Let's begin with a tyrosine. It sits on a short helix near the start of our target, a TLDc domain-containing protein from placental mammals, and offers a binder both an aromatic ring to lean on and a hydroxyl for hydrogen bonding.

Here is the target, possibly one domain of the full protein: MRGLRWRYSRLPSQMEDALCGENGEEEEEDEKNEAASAPVPDPEDPVEPQLTEASQVLGASEIRQLSLHLPPRVTSHPWSLAFGTSRDGFSLQRLYRQMEGCSGPVLLVLRDQEGQMFGAFCSSSLRLSKGFYGTGETFLFSFSPQLKVFKWTGSNSFFVKGDWDSLMMGSGSGQFGLWLDGDLYHGRSHPCATFNNEVLARQEQFYIRELEAWVLS

And here is our starting design, a 91-residue helical minibinder: GLTFRERAEAIAAELSDLFNYELSKARSEEEAEDVLEDYAQMGWEQLAKFLRRHGKDEEDLRIAEEVLGAYLDSIEREAEAKIAELRRAAQ

The predicted pose of the binder on its target:
Amino acid sequence: MRGLRWRYSRLPSQMEDALCGENGEEEEEDEKNEAASAPVPDPEDPVEPQLTEASQVLGASEIRQLSLHLPPRVTSHPWSLAFGTSRDGFSLQRLYRQMEGCSGPVLLVLRDQEGQMFGAFCSSSLRLSKGFYGTGETFLFSFSPQLKVFKWTGSNSFFVKGDWDSLMMGSGSGQFGLWLDGDLYHGRSHPCATFNNEVLARQEQFYIRELEAWVLS
Amino acid sequence: GLTFRERAEAIAAELSDLFNYELSKARSEEEAEDVLEDYAQMGWEQLAKFLRRHGKDEEDLRIAEEVLGAYLDSIEREAEAKIAELRRAAQ
């Protein structure tokens, strides 16, 4: 155990890593920020995403509102349903299995038993993980009744963590921005430092009516 | 708002809470050691990212390393206690 302090006790010097700071998304694998800095499409020409099948959660208005907040790298790709509770059942293990081979990005959307719609855009796929992963492209959102987007604050990098029996996004002060139980029925939402979000549902505890994971690659 | 030190400490505190939850589920010395290794690496990664984005000078580097060191000491102590508990239970 003493070896851990020797391996992990030193941090890179700020002066030696000055060039690393040019990547505003924490050196995520965005391969060409400079080359991929193409302008955002003109908002006068509406972009309508194509879904490979009908959503049981989102209507046309919600799809259009969300599409305006998606990063440019996904705007030309159709949304493909990788997992849906109405099709695949209420199982986080099934969600992980259906997400195998997907590289992301993923739009996770749900409707709770009170009719509230909310979720997350994840910069990469939803998977089992030992720690937190993802990039600052990740955001939480809710419709109440207008779309609210809760972007990365820069306070920490606790974007997504996939445990065997739970999936969580955003963390701070011992609370998760969005937490889903392995039964994909129970969930929780709290304000967290990662996104400075509001509670996404009407109350901190919610019960899932329908949940979908869309791959946007 | 919060100072650089306070923000670094908040990151470490969050990881400590998650670490203790995961450590409580360990059923063998090997599992406890795996959790410890994972959270040691995660602590390093998260504080390195934080320092890169928000660190301004050598004082901030020293603060982040101090916070990281205290965090590593804490999770080592907790893991050692858990492993001792597991060894007694195996006898």

That tyrosine is the target's Y8. The binder's helices 2 and 3 gather around it and the nearby L11, while helices 1 and 2 meet a second target patch around F132, F158 and a glycine-rich loop. Every structure and binding change you will meet is computed, reflecting how a prediction rates each variant's interface, and none is measured. Each step makes its replacements in the best design so far.

## Step 1: Positions 42 and 61

We start with M42V/L61F, which underperforms in silico. The binder's M42, on helix 2, lay against the target's G131, and L61, on helix 3, against the target's L11 and S13. The variant cannot be placed reliably, so we have no new contacts to read. Valine may be too short or phenylalanine too bulky. We keep the starting design.

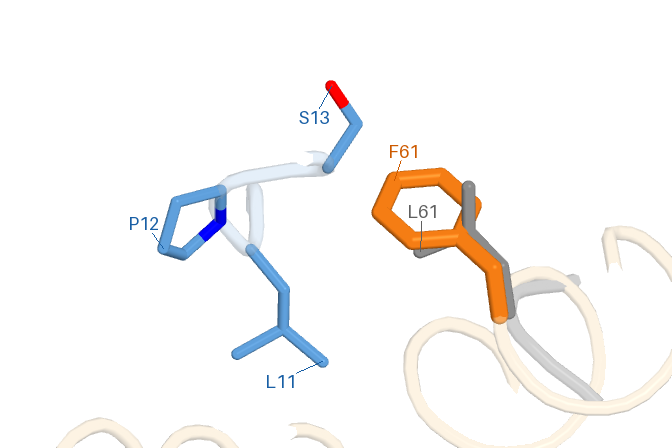
L61F beside the target's L11, P12 and S13, with the old side chain gray, the new one orange and target residues blue. The close-ups each come from a single predicted structure, whose polar contacts are dashed; the description keeps to bonds found in a majority of the models.

## Step 2: Positions 42, 46 and 73

With M42L/Q46L/D73E, the modelled interface deteriorates sharply, and again no dependable pose emerges. The binder's Q46 had hydrogen-bonded to the backbone of the target's S157, which leucine's side chain cannot do. The other replacements reshape the contact with the target's G131 and lengthen the acid that paired with its R5. The missing hydrogen bond is a plausible culprit, but it isn't isolated, and all three replacements are dropped.

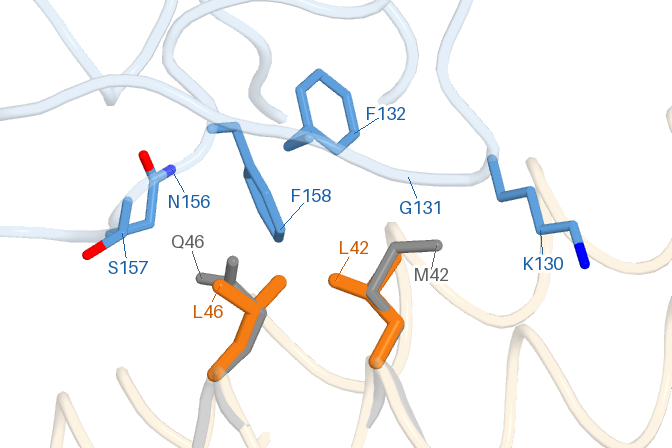
Q46L and M42L, laid onto the earlier design's pose, near the target's G131, F132, S157 and F158.

## Step 3: Position 17

D17N is computed to be favorable. The aspartate, on helix 1, had no consistent partner. Asparagine just brushes the target's G174, and the binder's E14 gains a hydrogen bond to the backbone of the target's G172. The shape hardly changes, so perhaps removing a negative charge helps the helix settle against this loop. We carry N17 forward.

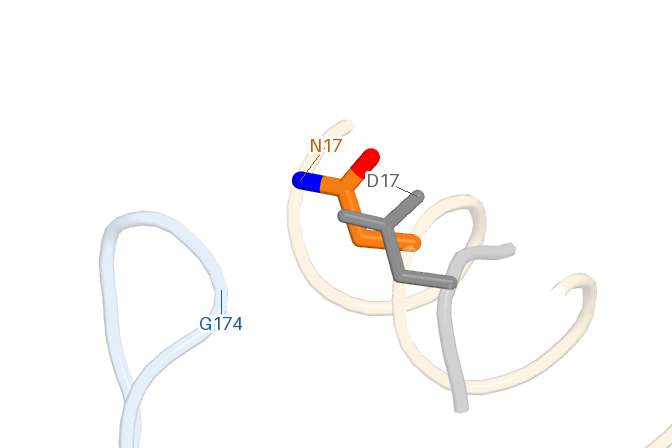
D17N next to the target's G174.

## Step 4: Positions 47 and 64

Next comes L47I/A64W, and it is computed to be unfavorable. The new tryptophan, on helix 3, reaches the target's M15, which alanine did not. But isoleucine gives up L47's contact with the target's L11, the binder's L51 loses that leucine too, and its W44 loses a hydrogen bond to the target's R10 backbone. Contacts gained elsewhere apparently don't repay the disturbance around L11. Neither replacement stays.

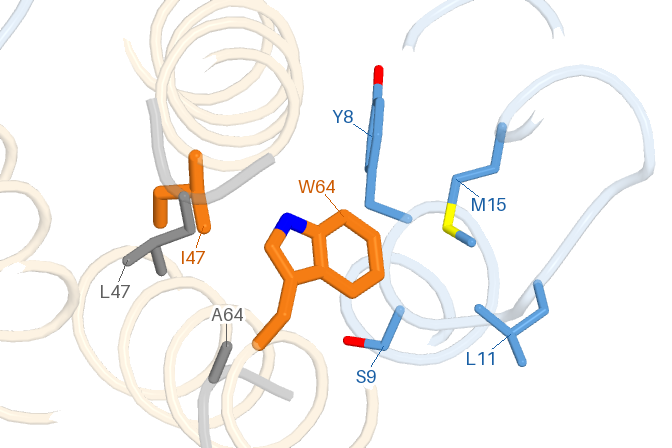
A64W and L47I with the target's Y8, S9, L11 and M15.

## Step 5: Positions 37 and 42

For E37K/M42I, the modelled interface deteriorates. The binder's E37 formed a salt bridge with the target's R7 and a hydrogen bond with its Y8; lysine, sharing the arginine's charge, finds no lasting partner. Isoleucine still touches the target's G131 but lacks methionine's reach to K161. Either loss could matter, and we leave both replacements behind.

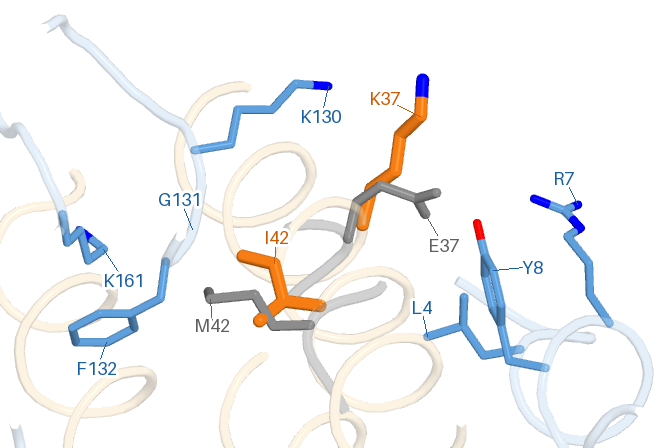
M42I and E37K with the target's R7, Y8, G131 and K161.

## Step 6: Positions 52, 53 and 72

R52A/R53Y/L72V outperforms the best design so far in silico. Alanine replaces an unpartnered arginine and only grazes the target's Q14. Tyrosine takes over the contact with the target's W152, putting an aromatic ring against another. On helix 3, valine meets the target's L4 and R5 where leucine met Y8 and S9, and the binder's L68 moves onto Y8. We cannot divide the credit, and all three go forward.

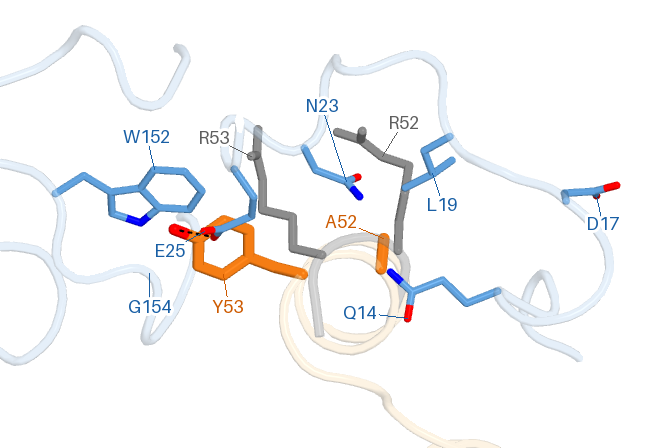
R53Y and R52A near the target's Q14, W152 and G154.

## Step 7: Position 54

H54F, on its own, is predicted to be severely damaging. The histidine, on helix 2, hydrogen-bonded to the backbone of the target's G154. Phenylalanine has no ring nitrogen to do that, and makes only glancing contact. The binder's R7 picks up a bond to G154, but its Q46 loses the one to the target's S157. This loop seems to need well-placed polar partners, so H54 stays.

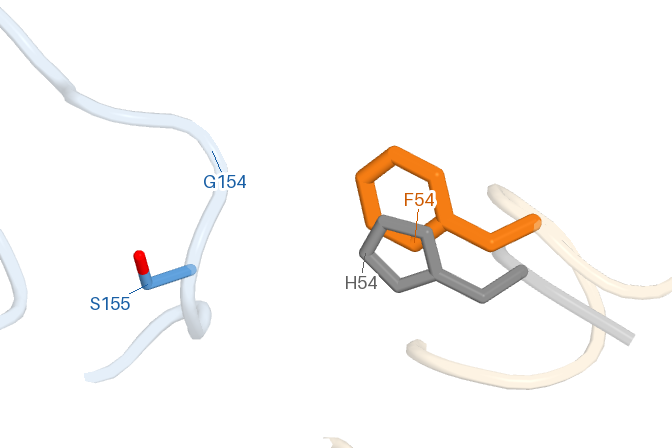
H54F beside the target's G154 and S155.

## Step 8: Positions 46, 50 and 83

Q46L/F50W/I83T underperforms badly in silico, leaving no trustworthy pose. Leucine again removes the group that bonded to the target's S157. Tryptophan enlarges a ring that only skimmed the target's S155, and threonine shrinks the side chain that met its M1. Q46L has now appeared in two steep declines, though never alone. Nothing is kept.

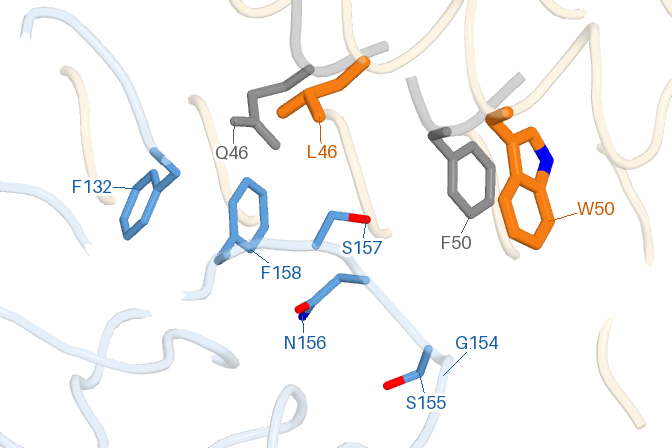
Q46L and F50W among the target's F132, S155, S157 and F158.

## Step 9: Positions 14 and 15

Now E14K/L15M, which is computed to be highly unfavorable. The binder's E14 hydrogen-bonded to the target's S171 and G174 backbone, and both E14 and L15 rested on the target's F158. Without a reliable pose, we can only suppose that a long, positive lysine fits this loop poorly, or that flexible methionine covers the ring less well. We discard the pair.

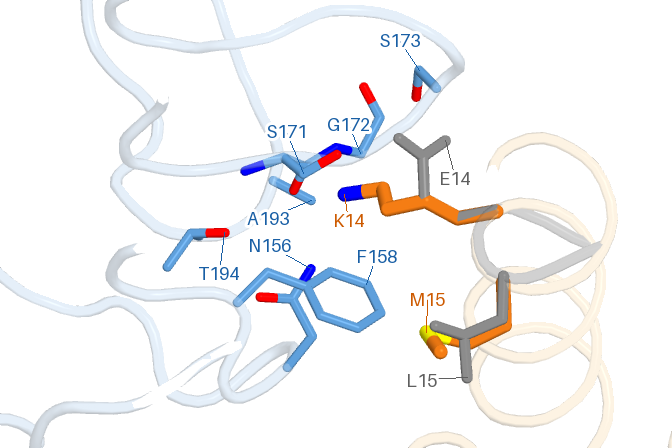
E14K and L15M, laid onto the earlier design's pose, by the target's F158, S171 and G172.

## Step 10: Positions 18 and 53

The modelled interface deteriorates heavily with L18R/Y53F, and the binder has no convincing placement. Its L18 sat against the target's F132 and F176, a greasy spot where arginine's charge would probably be costly to bury. Y53F only removes a hydroxyl from the ring facing the target's W152. Chemistry points to L18R as the likelier cause, but neither is retained.

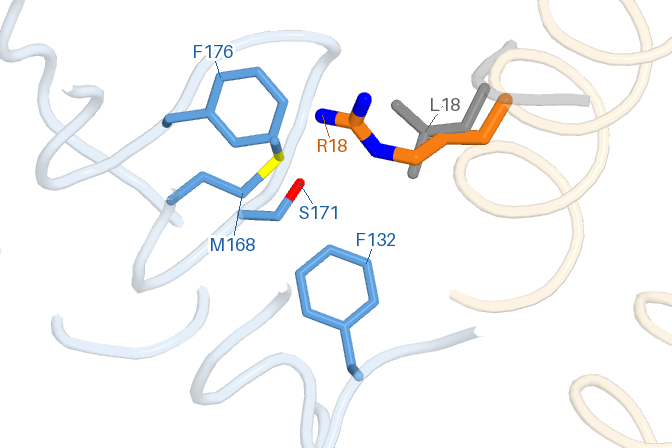
L18R facing the target's F132, S171 and F176.

## Step 11: Positions 17 and 52

N17D/A52R restores two starting residues and is predicted to be very damaging. Here the contacts offer no explanation. Position 17 has no stable partner before or after, and position 52 only grazes the target's Q14 either way. The direction does agree with step 3, where uncharged N17 was preferred. We hold on to N17 and A52.

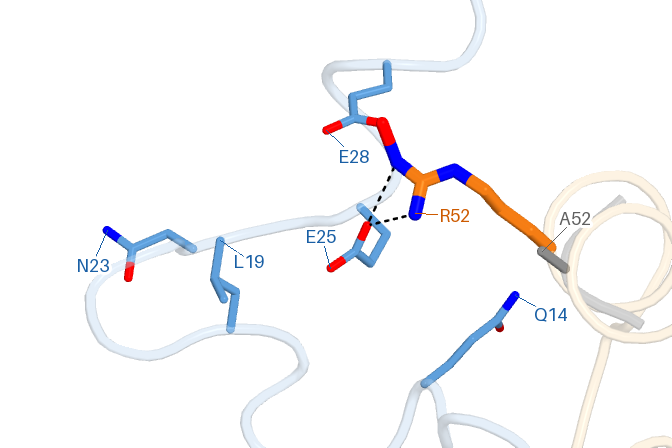
A52R near the target's Q14, L19, N23 and E25.

## Step 12: Positions 37, 52 and 72

With E37Q/A52I/V72Y, the design underperforms in silico. Tyrosine reaches the target's L4, R7 and Y8, even bonding to the Y8 backbone, yet the binder's A40, Q41 and L68 all lose touch with Y8. Glutamine trades E37's bonds to the target's R7 and Y8 for contact with L4, and isoleucine finds no partner. The large new ring may displace useful packing. We stay with the step 6 design.

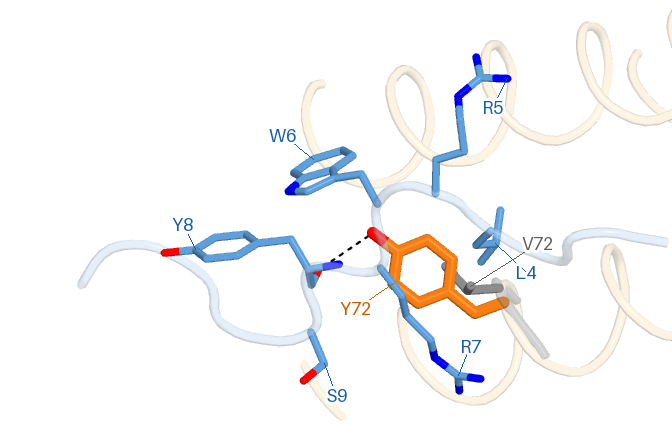
V72Y against the target's L4, R5, R7 and Y8.

## Step 13: Positions 46, 52 and 53

Q46H/A52R/Y53Q is computed to be strongly unfavorable, and its pose is uncertain. Histidine can hydrogen-bond, but may not reach the target's S157 backbone as glutamine did. Arginine also returns at 52, and the ring against the target's W152 disappears. With three suspects we can convict none, and all are set aside.

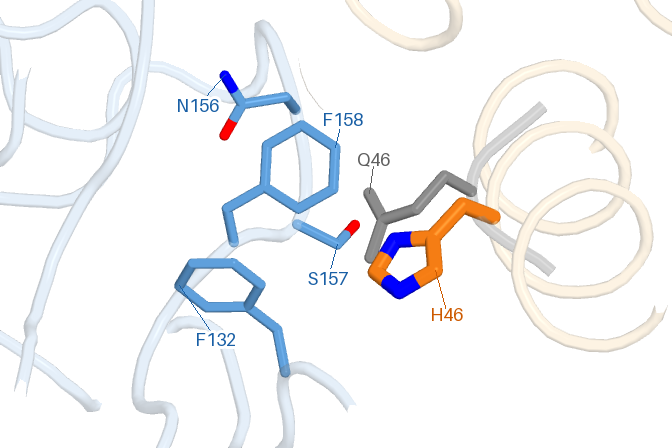
Q46H with the target's F132, N156, S157 and F158.

## Step 14: Position 22

Take E22L by itself: the modelled interface deteriorates drastically, with no credible pose. You might have expected relief, since this helix 1 glutamate lies near the target's negative D163, and the contacts just before the change don't explain the result. In the starting design, though, E22 paired with the target's K161, so this charged edge may suit an acid better than a hydrocarbon. E22 remains.

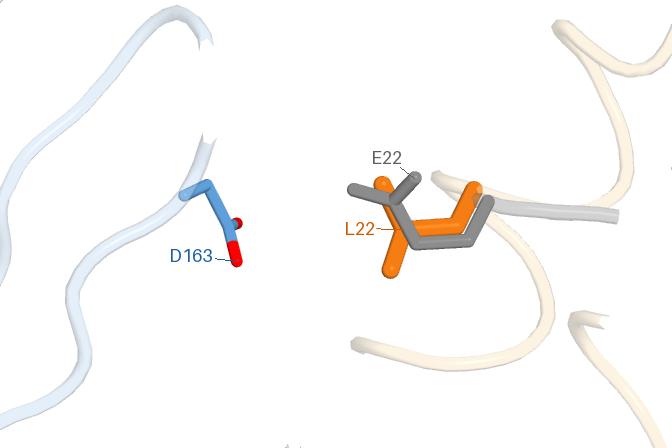
E22L next to the target's D163.

## Step 15: Position 18

L18Y is predicted to be damaging. Tyrosine keeps leucine's contacts with the target's F132 and F176 and even adds a hydrogen bond to its S171, so no lost contact accounts for this. Taken with the arginine variant, it suggests a spot best filled by a compact, nonpolar side chain. We keep leucine.

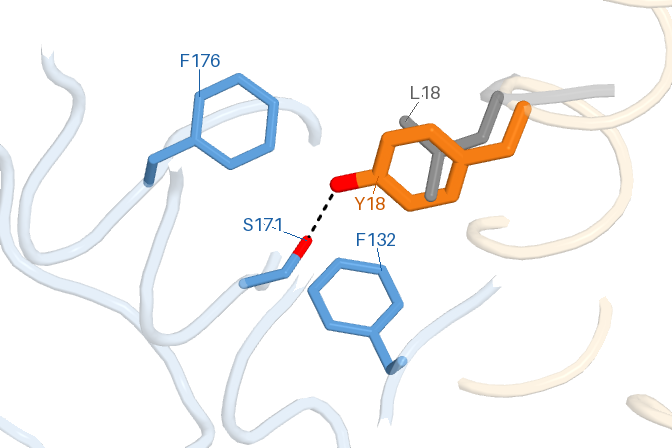
L18Y with the target's F132, S171 and F176.

## Step 16: Positions 14 and 44

E14N/W44Y outperforms the best design so far by a wide margin in silico. Asparagine preserves glutamate's contacts and adds a hydrogen bond to the backbone of the target's S173; an amide can donate as well as accept, which suits exposed backbone. The binder's N17 and L18 now rest on the target's G174.

Tyrosine covers the target's Y8, L11 and P12 as tryptophan did, without the bond to R10's backbone, and the binder's Q41 gains a hydrogen bond to Y8. Both patches change, so the credit belongs to the pair, which we carry forward.

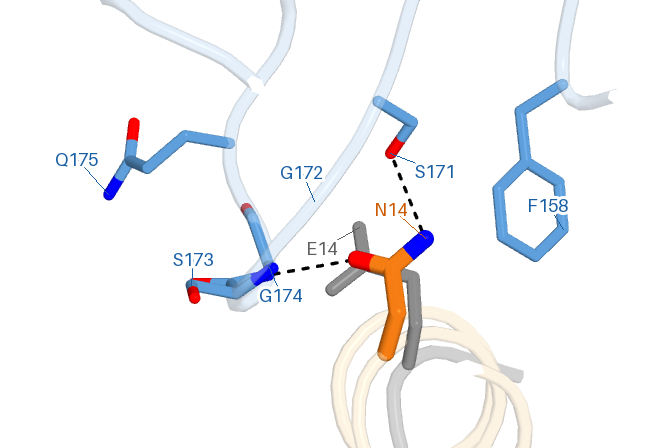
E14N by the target's F158 and its loop from S171 to Q175.

## Step 17: Positions 17, 37 and 53

N17Q/E37M/Y53F is predicted to be tolerated, with essentially no change. Glutamine still meets the target's G174, and phenylalanine its W152, so the tyrosine hydroxyl looks dispensable. Methionine swaps E37's bonds to the target's R7 and Y8 for contact with L4, and the binder's Q41 loses its packing against Y8. That salt bridge appears negotiable, unless the replacements offset one another. With no gain, none is adopted.

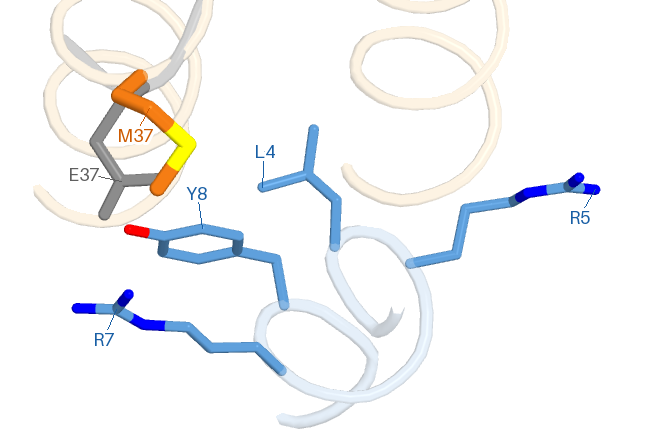
E37M near the target's L4, R5, R7 and Y8.

## What this target wants

The overall best design comes from step 16 and carries E14N/D17N/W44Y/R52A/R53Y/L72V. It far outperforms the start in silico, with a confidently predicted interface.

Here is its sequence: GLTFRERAEAIAANLSNLFNYELSKARSEEEAEDVLEDYAQMGYEQLAKFLAYHGKDEEDLRIAEEVLGAYVDSIEREAEAKIAELRRAAQ

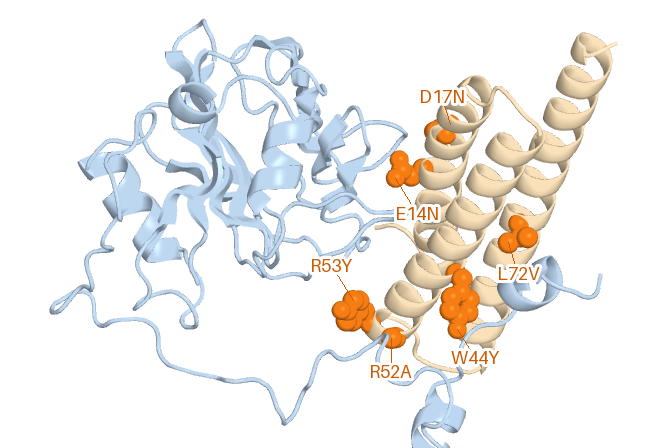
The whole final complex, with the target pale blue, the binder pale orange and side chains that differ from the start as orange spheres.

So what do the predictions favor? On binder helix 1, they favor neutral amides at 14 and 17 against the target's S171–G174 loop, leucines at 15 and 18 on its phenylalanines, and glutamate at 22. On helix 2, they favor H54 and probably Q46 as partners for the target's G154 and S157 backbone, with an aromatic ring at 53 against W152, methionine at 42 and alanine at 52. Around the target's Y8 and L11, they favor close packing from the binder's A40, Q41, Y44, L51 and L68, with a small V72 alongside and some latitude at 37.

The clearest things to avoid, by these predictions, are a nonpolar replacement at 22 or 54 and a bulky polar ring at 18. Positive charges at 14, 18, 37 or 52, and large rings at 61, 64 or 72, also look risky, though each was tried only alongside other replacements.